# Fitting a helical minibinder to the loops of a YopX domain

The starting design is a 74-residue minibinder that lays two helices against surface loops of a YopX domain-containing protein from Bacteroidota. All structures and binding outcomes here come from computation, with no assay behind them.

Target: MRVKCKYCDVDLTDDLKEVQAPRQLKEVDGEDFIDRGQFFISDGEYYSGTKNQIIINKDDLRNSKNHPDLSRLNGCCGLDGLDGLNKVCVNGHEIGTEKSDCWIAHSIIFDNEKIKIE

Starting design: DVLTEEEIEEIHSIKRFLYKNGLRDELLEVARAYRRYRRLLRASGDGDDPEVREQRRIVRAALAEGKRIREALQ

In silico complex, binder last:
Amino acid sequence: MRVKCKYCDVDLTDDLKEVQAPRQLKEVDGEDFIDRGQFFISDGEYYSGTKNQIIINKDDLRNSKNHPDLSRLNGCCGLDGLDGLNKVCVNGHEIGTEKSDCWIAHSIIFDNEKIKIE
Amino acid sequence: DVLTEEEIEEIHSIKRFLYKNGLRDELLEVARAYRRYRRLLRASGDGDDPEVREQRRIVRAALAEGKRIREALQ
Repeated sequence: MRVKCKYCDVDLTDDLKEVQAPRQLKEVDGEDFIDRGQFFISDGEYYSGTKNQIIINKDDLRNSKNHPDLSRLNGCCGLDGLDGLNKVCVNGHEIGTEKSDCWIAHSIIFDNEKIKIE
Repeated sequence: DVLTEEEIEEIHSIKRFLYKNGLRDELLEVARAYRRYRRLLRASGDGDDPEVREQRRIVRAALAEGKRIREALQ
């Protein structure tokens, strides 16, 4: 499975494989939630309010940059993702939220309405 | 004077707790108060600046409230 920007069709990831066993996920502050090369369809348990959203390792995100609105880039030791979508594709279209602060496991959570799957 | 390392660790622990329990408004109150404190301290360079001192008080109050919520839910 590959994730693309819905509006400009740029690749946001390489091919990823689904995590089948949720126990493979790491719910440890400041560590990657999910390994590189994988995706998980959120059950909404660890990341509140994200049920059915696609979650990936933050290092698998390609052709992207931080949102130009600096008020979305808050956090202590990284991005806390509390102030709306904070990642855009290289062409400036919103795509999702990075969580990379020190009090939560690290990931990218796509906004399913902003992306498409190939 | 500044927030201690212990208070900062408690702030992170309370943020995690509030997030895991779906207490978004309470989480945002703590997070915004702490972010403003950090911004003011960096801008002034002086923990005794009146705005920094007032914001530190606000952060401590938010932390105390988060702790009360944690006690009530545990």

On the binder's first helix, His12, Lys15, Arg16 and Tyr19 surround the target's Trp103, and Arg16 forms a salt bridge with target Asp29. On the second helix, Leu27 and Leu28 cover target Leu82, Tyr34 rests on target Cys76, and Arg35 pairs with target Asp83.

Each variant adds mutations to the working design, the best binder predicted so far, and is judged against it.

## The first helix and the Tyr46 loop

We begin with K20R+R38H. Binder Lys20 only grazes target Glu27, Glu45, Tyr46 and Ser48, while Arg38 has no steady partner. The variant is a poorer predicted binder. Arg20 settles against Tyr46, His38 finds no lasting contact, and binder Tyr19 loses a backbone hydrogen bond to Ser48, which may outweigh the new packing.

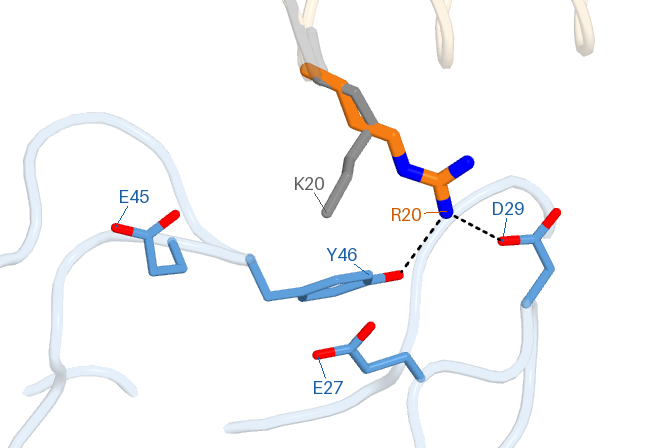
K20R near target Glu27, Glu45 and Tyr46, with the old side chain gray, the new one orange and target residues blue. Only one of the repeated predictions is pictured each time, with dashes for its possible hydrogen bonds; some don't hold up in repeat predictions, and the text doesn't count them.

R16Y+R24P replaces the arginine that reaches target Asp29 and Trp103, and another that brushes target Leu82. It is predicted to bind far worse, and cannot be placed reliably on the target. Proline may disturb the second helix, or tyrosine may fit badly beside Trp103.

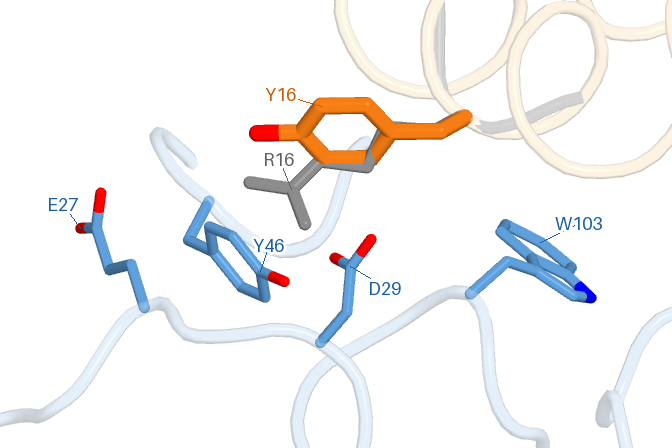
R16Y, overlaid on the earlier pose, with target Asp29, Tyr46 and Trp103.

In Y19M+K20R, the lightly engaged Lys20 changes along with Tyr19, which lies against target Tyr47, Ser48, Trp103 and Ile104 and hydrogen-bonds to Ser48. This is a better predicted binder and becomes the working design. Met19 contacts Tyr46, Trp103 and Ile104, while Arg20 lies on Tyr46 and forms a salt bridge with target Glu27. Binder Arg32 also pairs with target Asp83. Arg20 lacked its bridge beside Tyr19, so flexible methionine may let it sit more favorably.

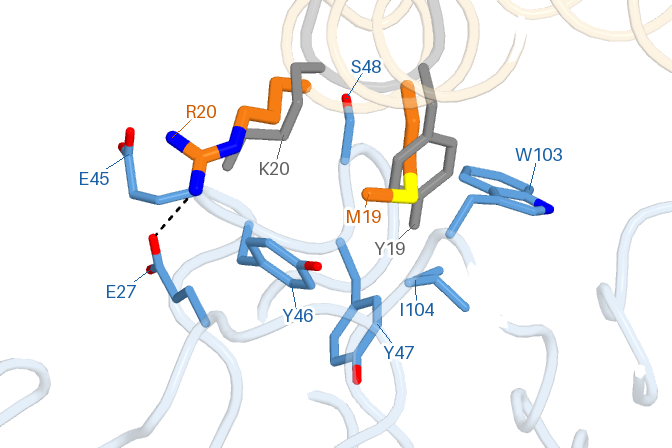
Y19M+K20R among target Glu27, Tyr46, Trp103 and Ile104.

## The turn, the second helix and their neighbors

Next comes G22V+R38Y. Gly22, in the turn between the binder's helices, skims target Ser48. Arg38 now rests on target Cys76 and hydrogen-bonds to its backbone. Predicted binding is much worse, with no dependable pose. Turns often need backbone angles that glycine allows and branched valine resists, though the tyrosine could also contribute.

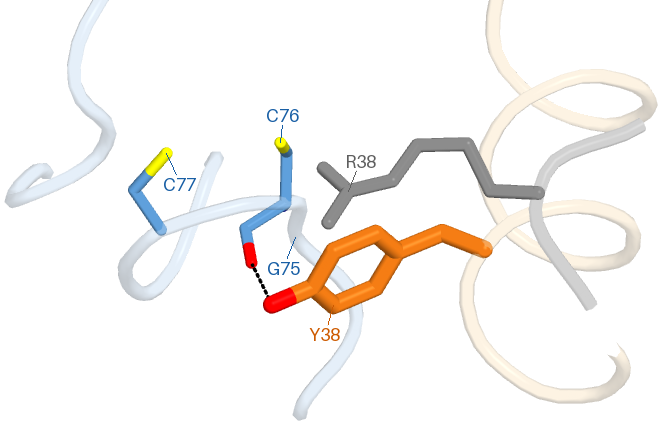
R38Y beside target Gly75, Cys76 and Cys77.

K15M+L27W alters the binder's packing against target Trp103, through Lys15, and Leu82, through Leu27. The result is a far poorer predicted binder whose position is uncertain. Methionine is close to lysine in size, so the much larger tryptophan is the likelier obstacle.

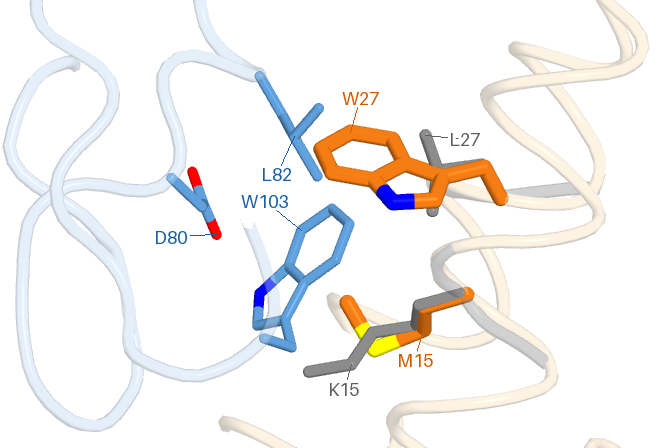
K15M+L27W, overlaid on the earlier pose, with target Asp80, Leu82 and Trp103.

R24M+R32D removes Arg24's hydrogen bond to the backbone of target Leu82 and reverses the charge of Arg32, the partner of target Asp83. The variant is predicted to bind worse. Met24 only brushes Leu82, and Asp32 has no steady contact. Methionine's side chain cannot donate that hydrogen bond, and aspartate is probably unwelcome near an acidic loop.

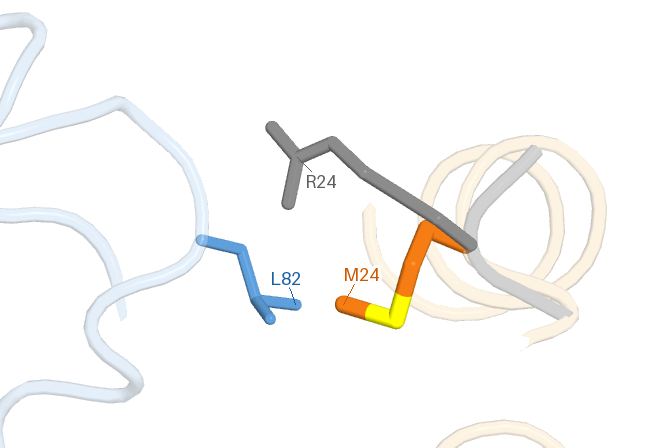
R24M next to target Leu82.

With M19Q+R20Y we return to Met19, which touches target Tyr46, Trp103 and Ile104, and Arg20, which contacts target Glu27 and Tyr46. This is a much poorer predicted binder. Gln19 retains only Ile104, and Tyr20 keeps Tyr46 without the salt bridge. Losing nonpolar coverage and a charge pair together plausibly explains the drop.

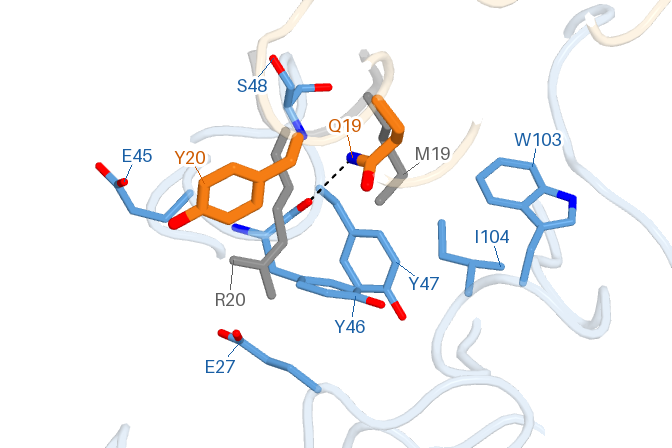
M19Q+R20Y facing target Glu27, Tyr46, Trp103 and Ile104.

H12V+L27N changes His12, which lies against target Cys102 and Trp103, and Leu27, against target Leu82. It is predicted to bind far worse, and no trustworthy pose emerges. Valine may be too short to replace the ring, and polar asparagine is a weak match for a leucine surface.

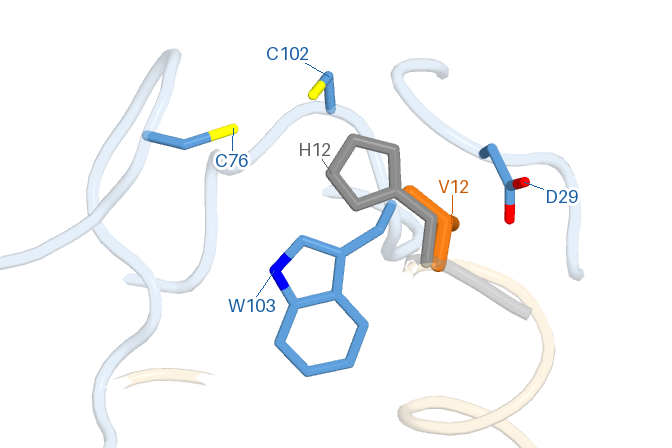
H12V, overlaid on the earlier pose, with target Asp29, Cys102 and Trp103.

In G22L+R24Q, the glycine near target Ser48 changes together with the arginine bonded to target Leu82's backbone. The variant is a far poorer predicted binder. Leu22 does pack against Ser48, but Gln24 holds nothing steadily. The added contact apparently cannot make up for a lost hydrogen bond and, perhaps, a strained turn.

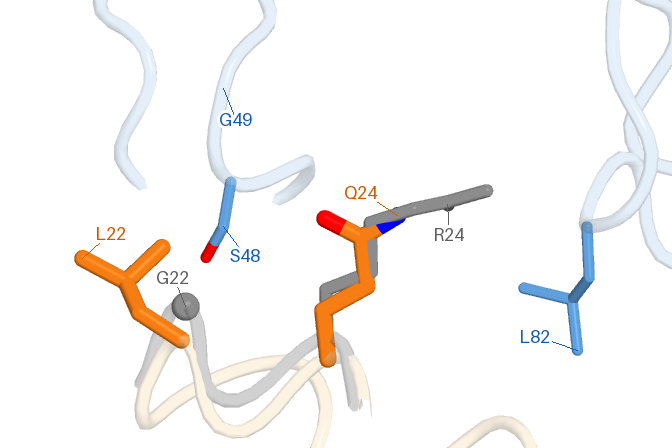
G22L+R24Q near target Ser48, Gly49 and Leu82.

D1N+R38H pairs the binder's first residue, which has no steady target contact, with the arginine that packs and hydrogen-bonds at target Cys76. It is predicted to bind better, and both mutations enter the working design. Asn1 remains unengaged, while His38 keeps the packing without the hydrogen bond. The contacts do not explain the gain. R38H also appeared in a poorer variant, so its value may depend on context.

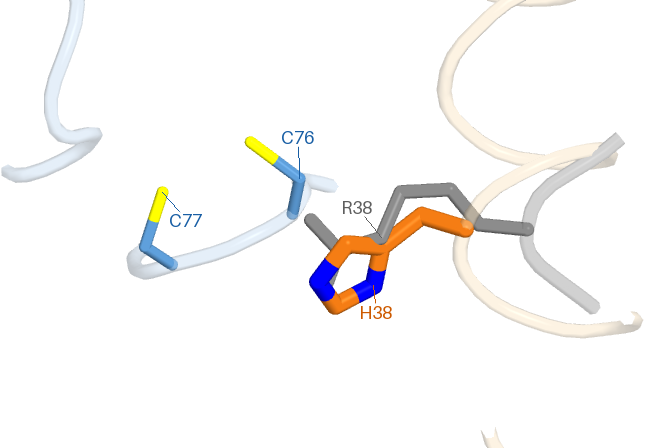
R38H beside target Cys76 and Cys77.

## Around Trp103 and the acidic loops

R20Q+G22Q puts glutamine in place of both the arginine contacting target Glu27 and Tyr46 and the glycine beside target Ser48. Predicted binding is far worse, and the binder's placement is unreliable. Neutral glutamine cannot form the salt bridge, and the turn again loses glycine's freedom. Either could be responsible.

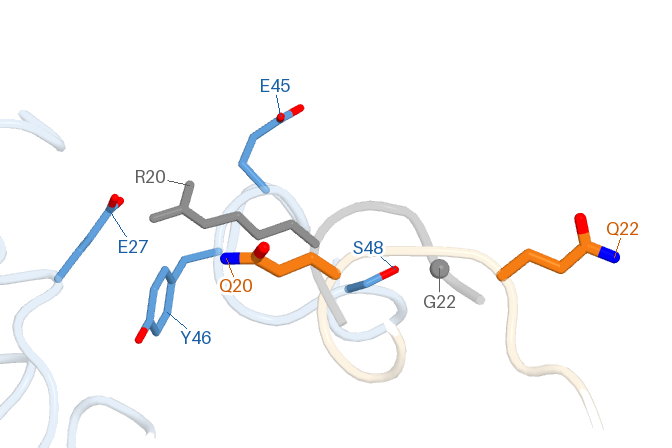
R20Q+G22Q near target Glu27, Tyr46 and Ser48.

Consider R16F+R24K. Arg16 pairs with target Asp29, lies on Trp103 and hydrogen-bonds to that tryptophan's backbone, while Arg24 bonds to target Leu82's backbone. This is a much poorer predicted binder. Phe16 contacts target Tyr46 instead, and Lys24 has no steady partner. Binder Met19 loses Tyr46, His38 loses Cys76, and Arg20 trades Glu27 for a hydrogen bond to target Glu45's backbone. The ring may be displacing its neighbors.

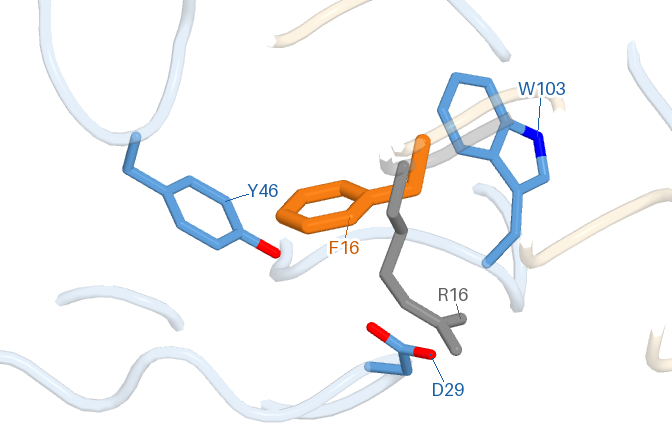
R16F among target Asp29, Tyr46 and Trp103.

K15N+M19E changes two binder residues that touch target Trp103, with Met19 also reaching Tyr46 and Ile104. It is predicted to bind far worse. Both replacements still touch Trp103, and Glu19 keeps Ile104 but loses Tyr46. Placing a carboxylate against nonpolar side chains is probably costly, because it sheds water without gaining a charge partner.

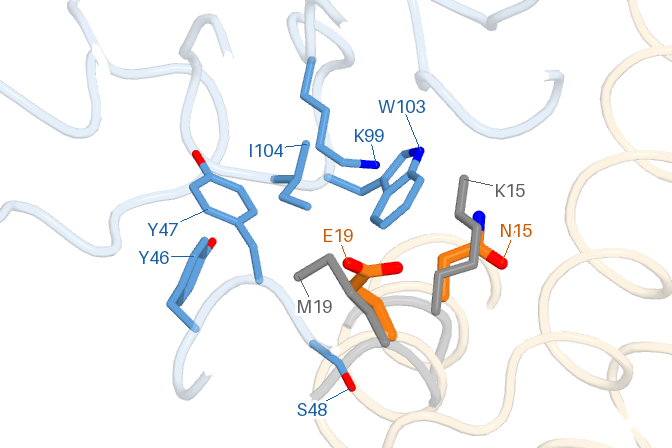
K15N+M19E facing target Tyr46, Trp103 and Ile104.

E9D+H38F shortens binder Glu9, which sits near the similarly charged target Asp29, and replaces the histidine on target Cys76. The variant is a poorer predicted binder. Asp9 has no steady contact, and Phe38 scarcely reaches Cys76. Any relief from repulsion seems outweighed, perhaps by looser packing or aspartate's weaker preference for helices.

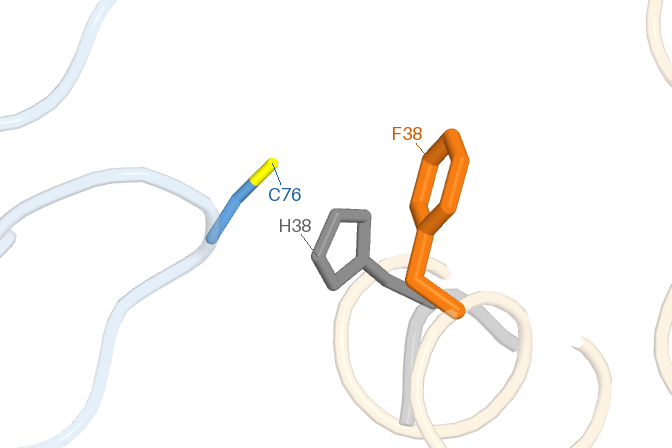
H38F next to target Cys76.

R20L+R24L substitutes leucine for the arginines that engage target Glu27 and Tyr46 on one side and Leu82's backbone on the other. It is predicted to bind much worse. Leu20 retains Tyr46 without the salt bridge, Leu24 merely grazes target Ser48, and binder His38 leaves Cys76. Nonpolar bulk seems a poor substitute for these polar links.

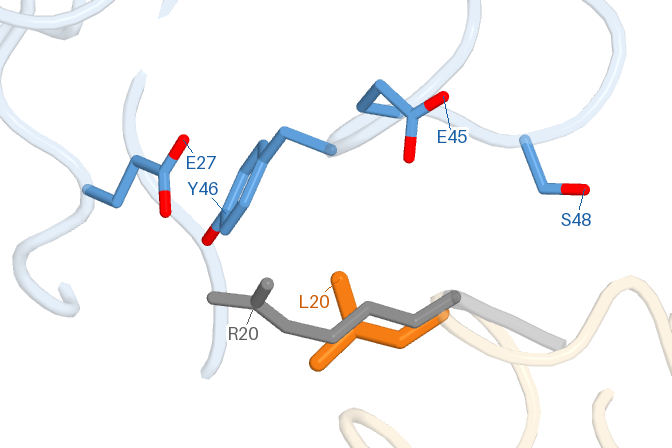
R20L near target Glu27, Glu45 and Tyr46.

In R16Y+R35L, Arg16 gives up its place by target Asp29 and Trp103. So does Arg35, which lies along target Asn74 and Gly75 and pairs with Asp80 and Asp83. The variant is a far poorer predicted binder, with no credible pose. Leucine cannot balance those aspartates, and an aromatic ring at position 16 is again a suspect.

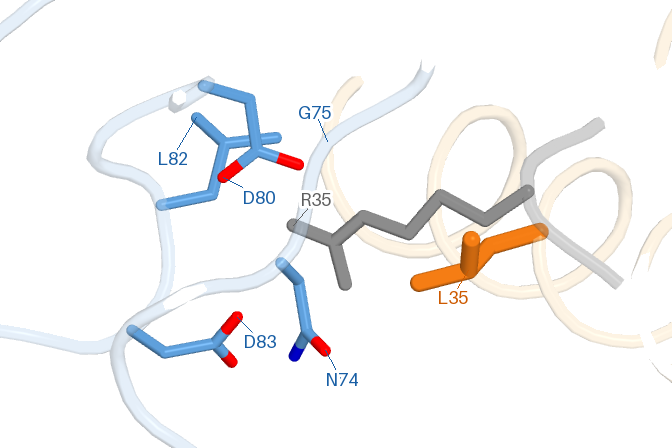
R35L among target Asn74, Gly75, Asp80 and Asp83.

K15F+M19F introduces rings where Lys15 meets target Trp103 and Met19 meets Tyr46, Trp103 and Ile104. Predicted binding is much worse. Both rings touch Trp103, and Phe19 keeps Ile104 while exchanging Tyr46 for target Tyr47. Binder Arg16 loses its hydrogen bond to Trp103, Arg32 its bridge to Asp83, and His38 its contact with Cys76. Such scattered losses suggest that the rigid rings shift the whole binder.

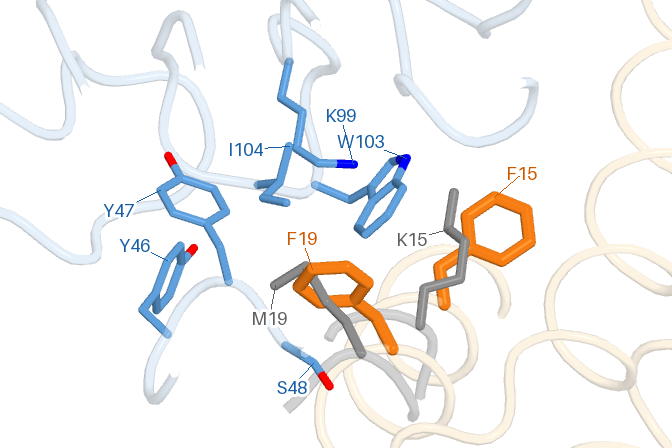
K15F+M19F against target Tyr46, Tyr47, Trp103 and Ile104.

L27Y+Y34M changes Leu27, now touching both target Leu82 and Trp103, and Tyr34, which rests on target Cys76. This variant is predicted to bind far worse and has no well-defined placement. Tyrosine may overfill position 27, and methionine may not replace the broad ring at 34.

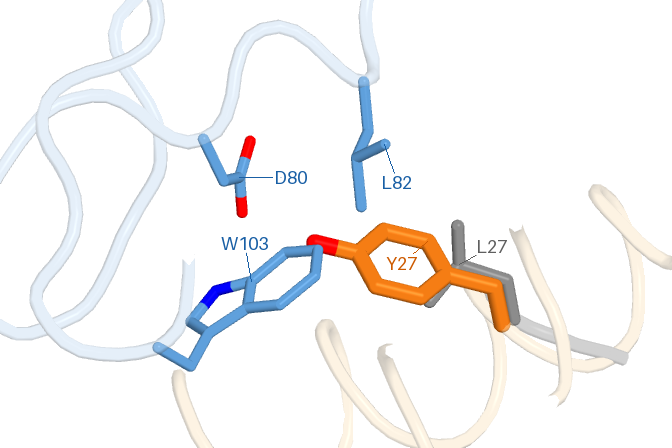
L27Y, overlaid on the earlier pose, with target Asp80, Leu82 and Trp103.

K15M+R16V replaces two basic residues lying on target Trp103, including the arginine that bonds to its backbone and pairs with target Asp29. It is a better predicted binder and becomes the working design. Met15 and Val16 both pack against Trp103, although Arg16's polar links disappear, as does binder Arg32's bridge to Asp83. Modest nonpolar side chains probably suit the tryptophan's surface. In hindsight, the aromatics at 16 more likely suffered from shape than from lost charge, and K15M's earlier setback points toward L27W.

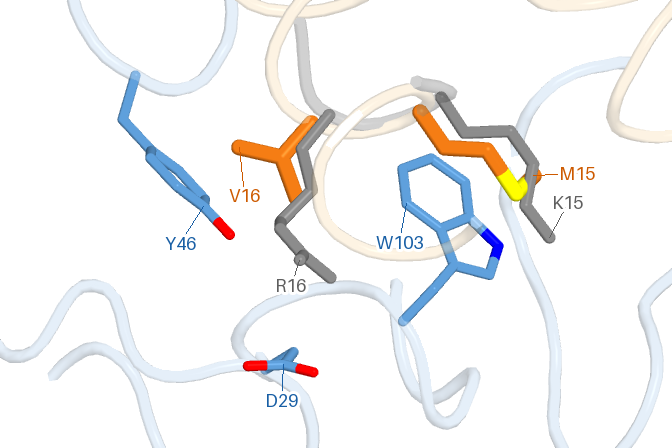
K15M+R16V around target Trp103, with Asp29 and Tyr46 nearby.

## The whole interface

The best design overall carries D1N+K15M+R16V+Y19M+K20R+R38H. It is predicted to bind far better than the start, with a confidently modelled interface.

Final design: NVLTEEEIEEIHSIMVFLMRNGLRDELLEVARAYRRYHRLLRASGDGDDPEVREQRRIVRAALAEGKRIREALQ

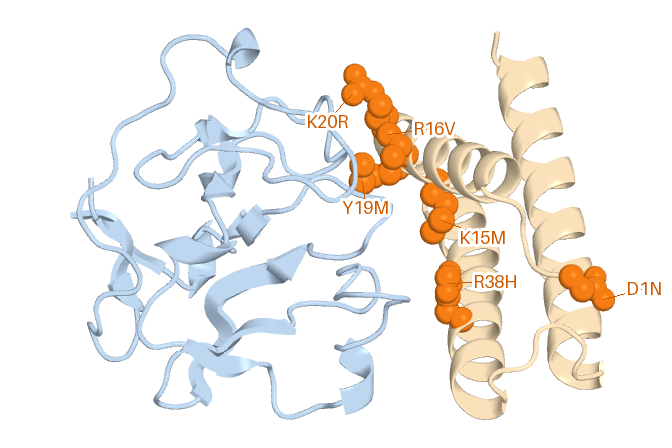
The final complex, with the target pale blue, the binder pale orange and side chains that differ from the start as orange spheres.

Because mutations came in pairs, preferences at single positions remain inferences. Around the target's Trp103, the predictions favor nonpolar, nonaromatic side chains: binder Met15, Val16 and Met19, with Met19 also covering target Tyr46, Tyr47 and Ile104. Binder His12 borders this patch and hydrogen-bonds to target Asp29. Leu27 and Leu28 cover target Leu82, while Tyr34 and His38 rest on target Cys76.

At the polar edges, the predictions favor arginine: at binder position 20 for target Glu27, at 24 for the Leu82 backbone, and at 35 for Asp80 and Asp83. They also favor keeping binder Gly22, whose backbone hydrogen-bonds to target Ser48 in the final design.

The changes they disfavor are aromatic rings at binder positions 15, 16, 19 and 27, polar or acidic residues at 19, any tested side chain at 22, and replacement of the arginines at 20, 24 and 35.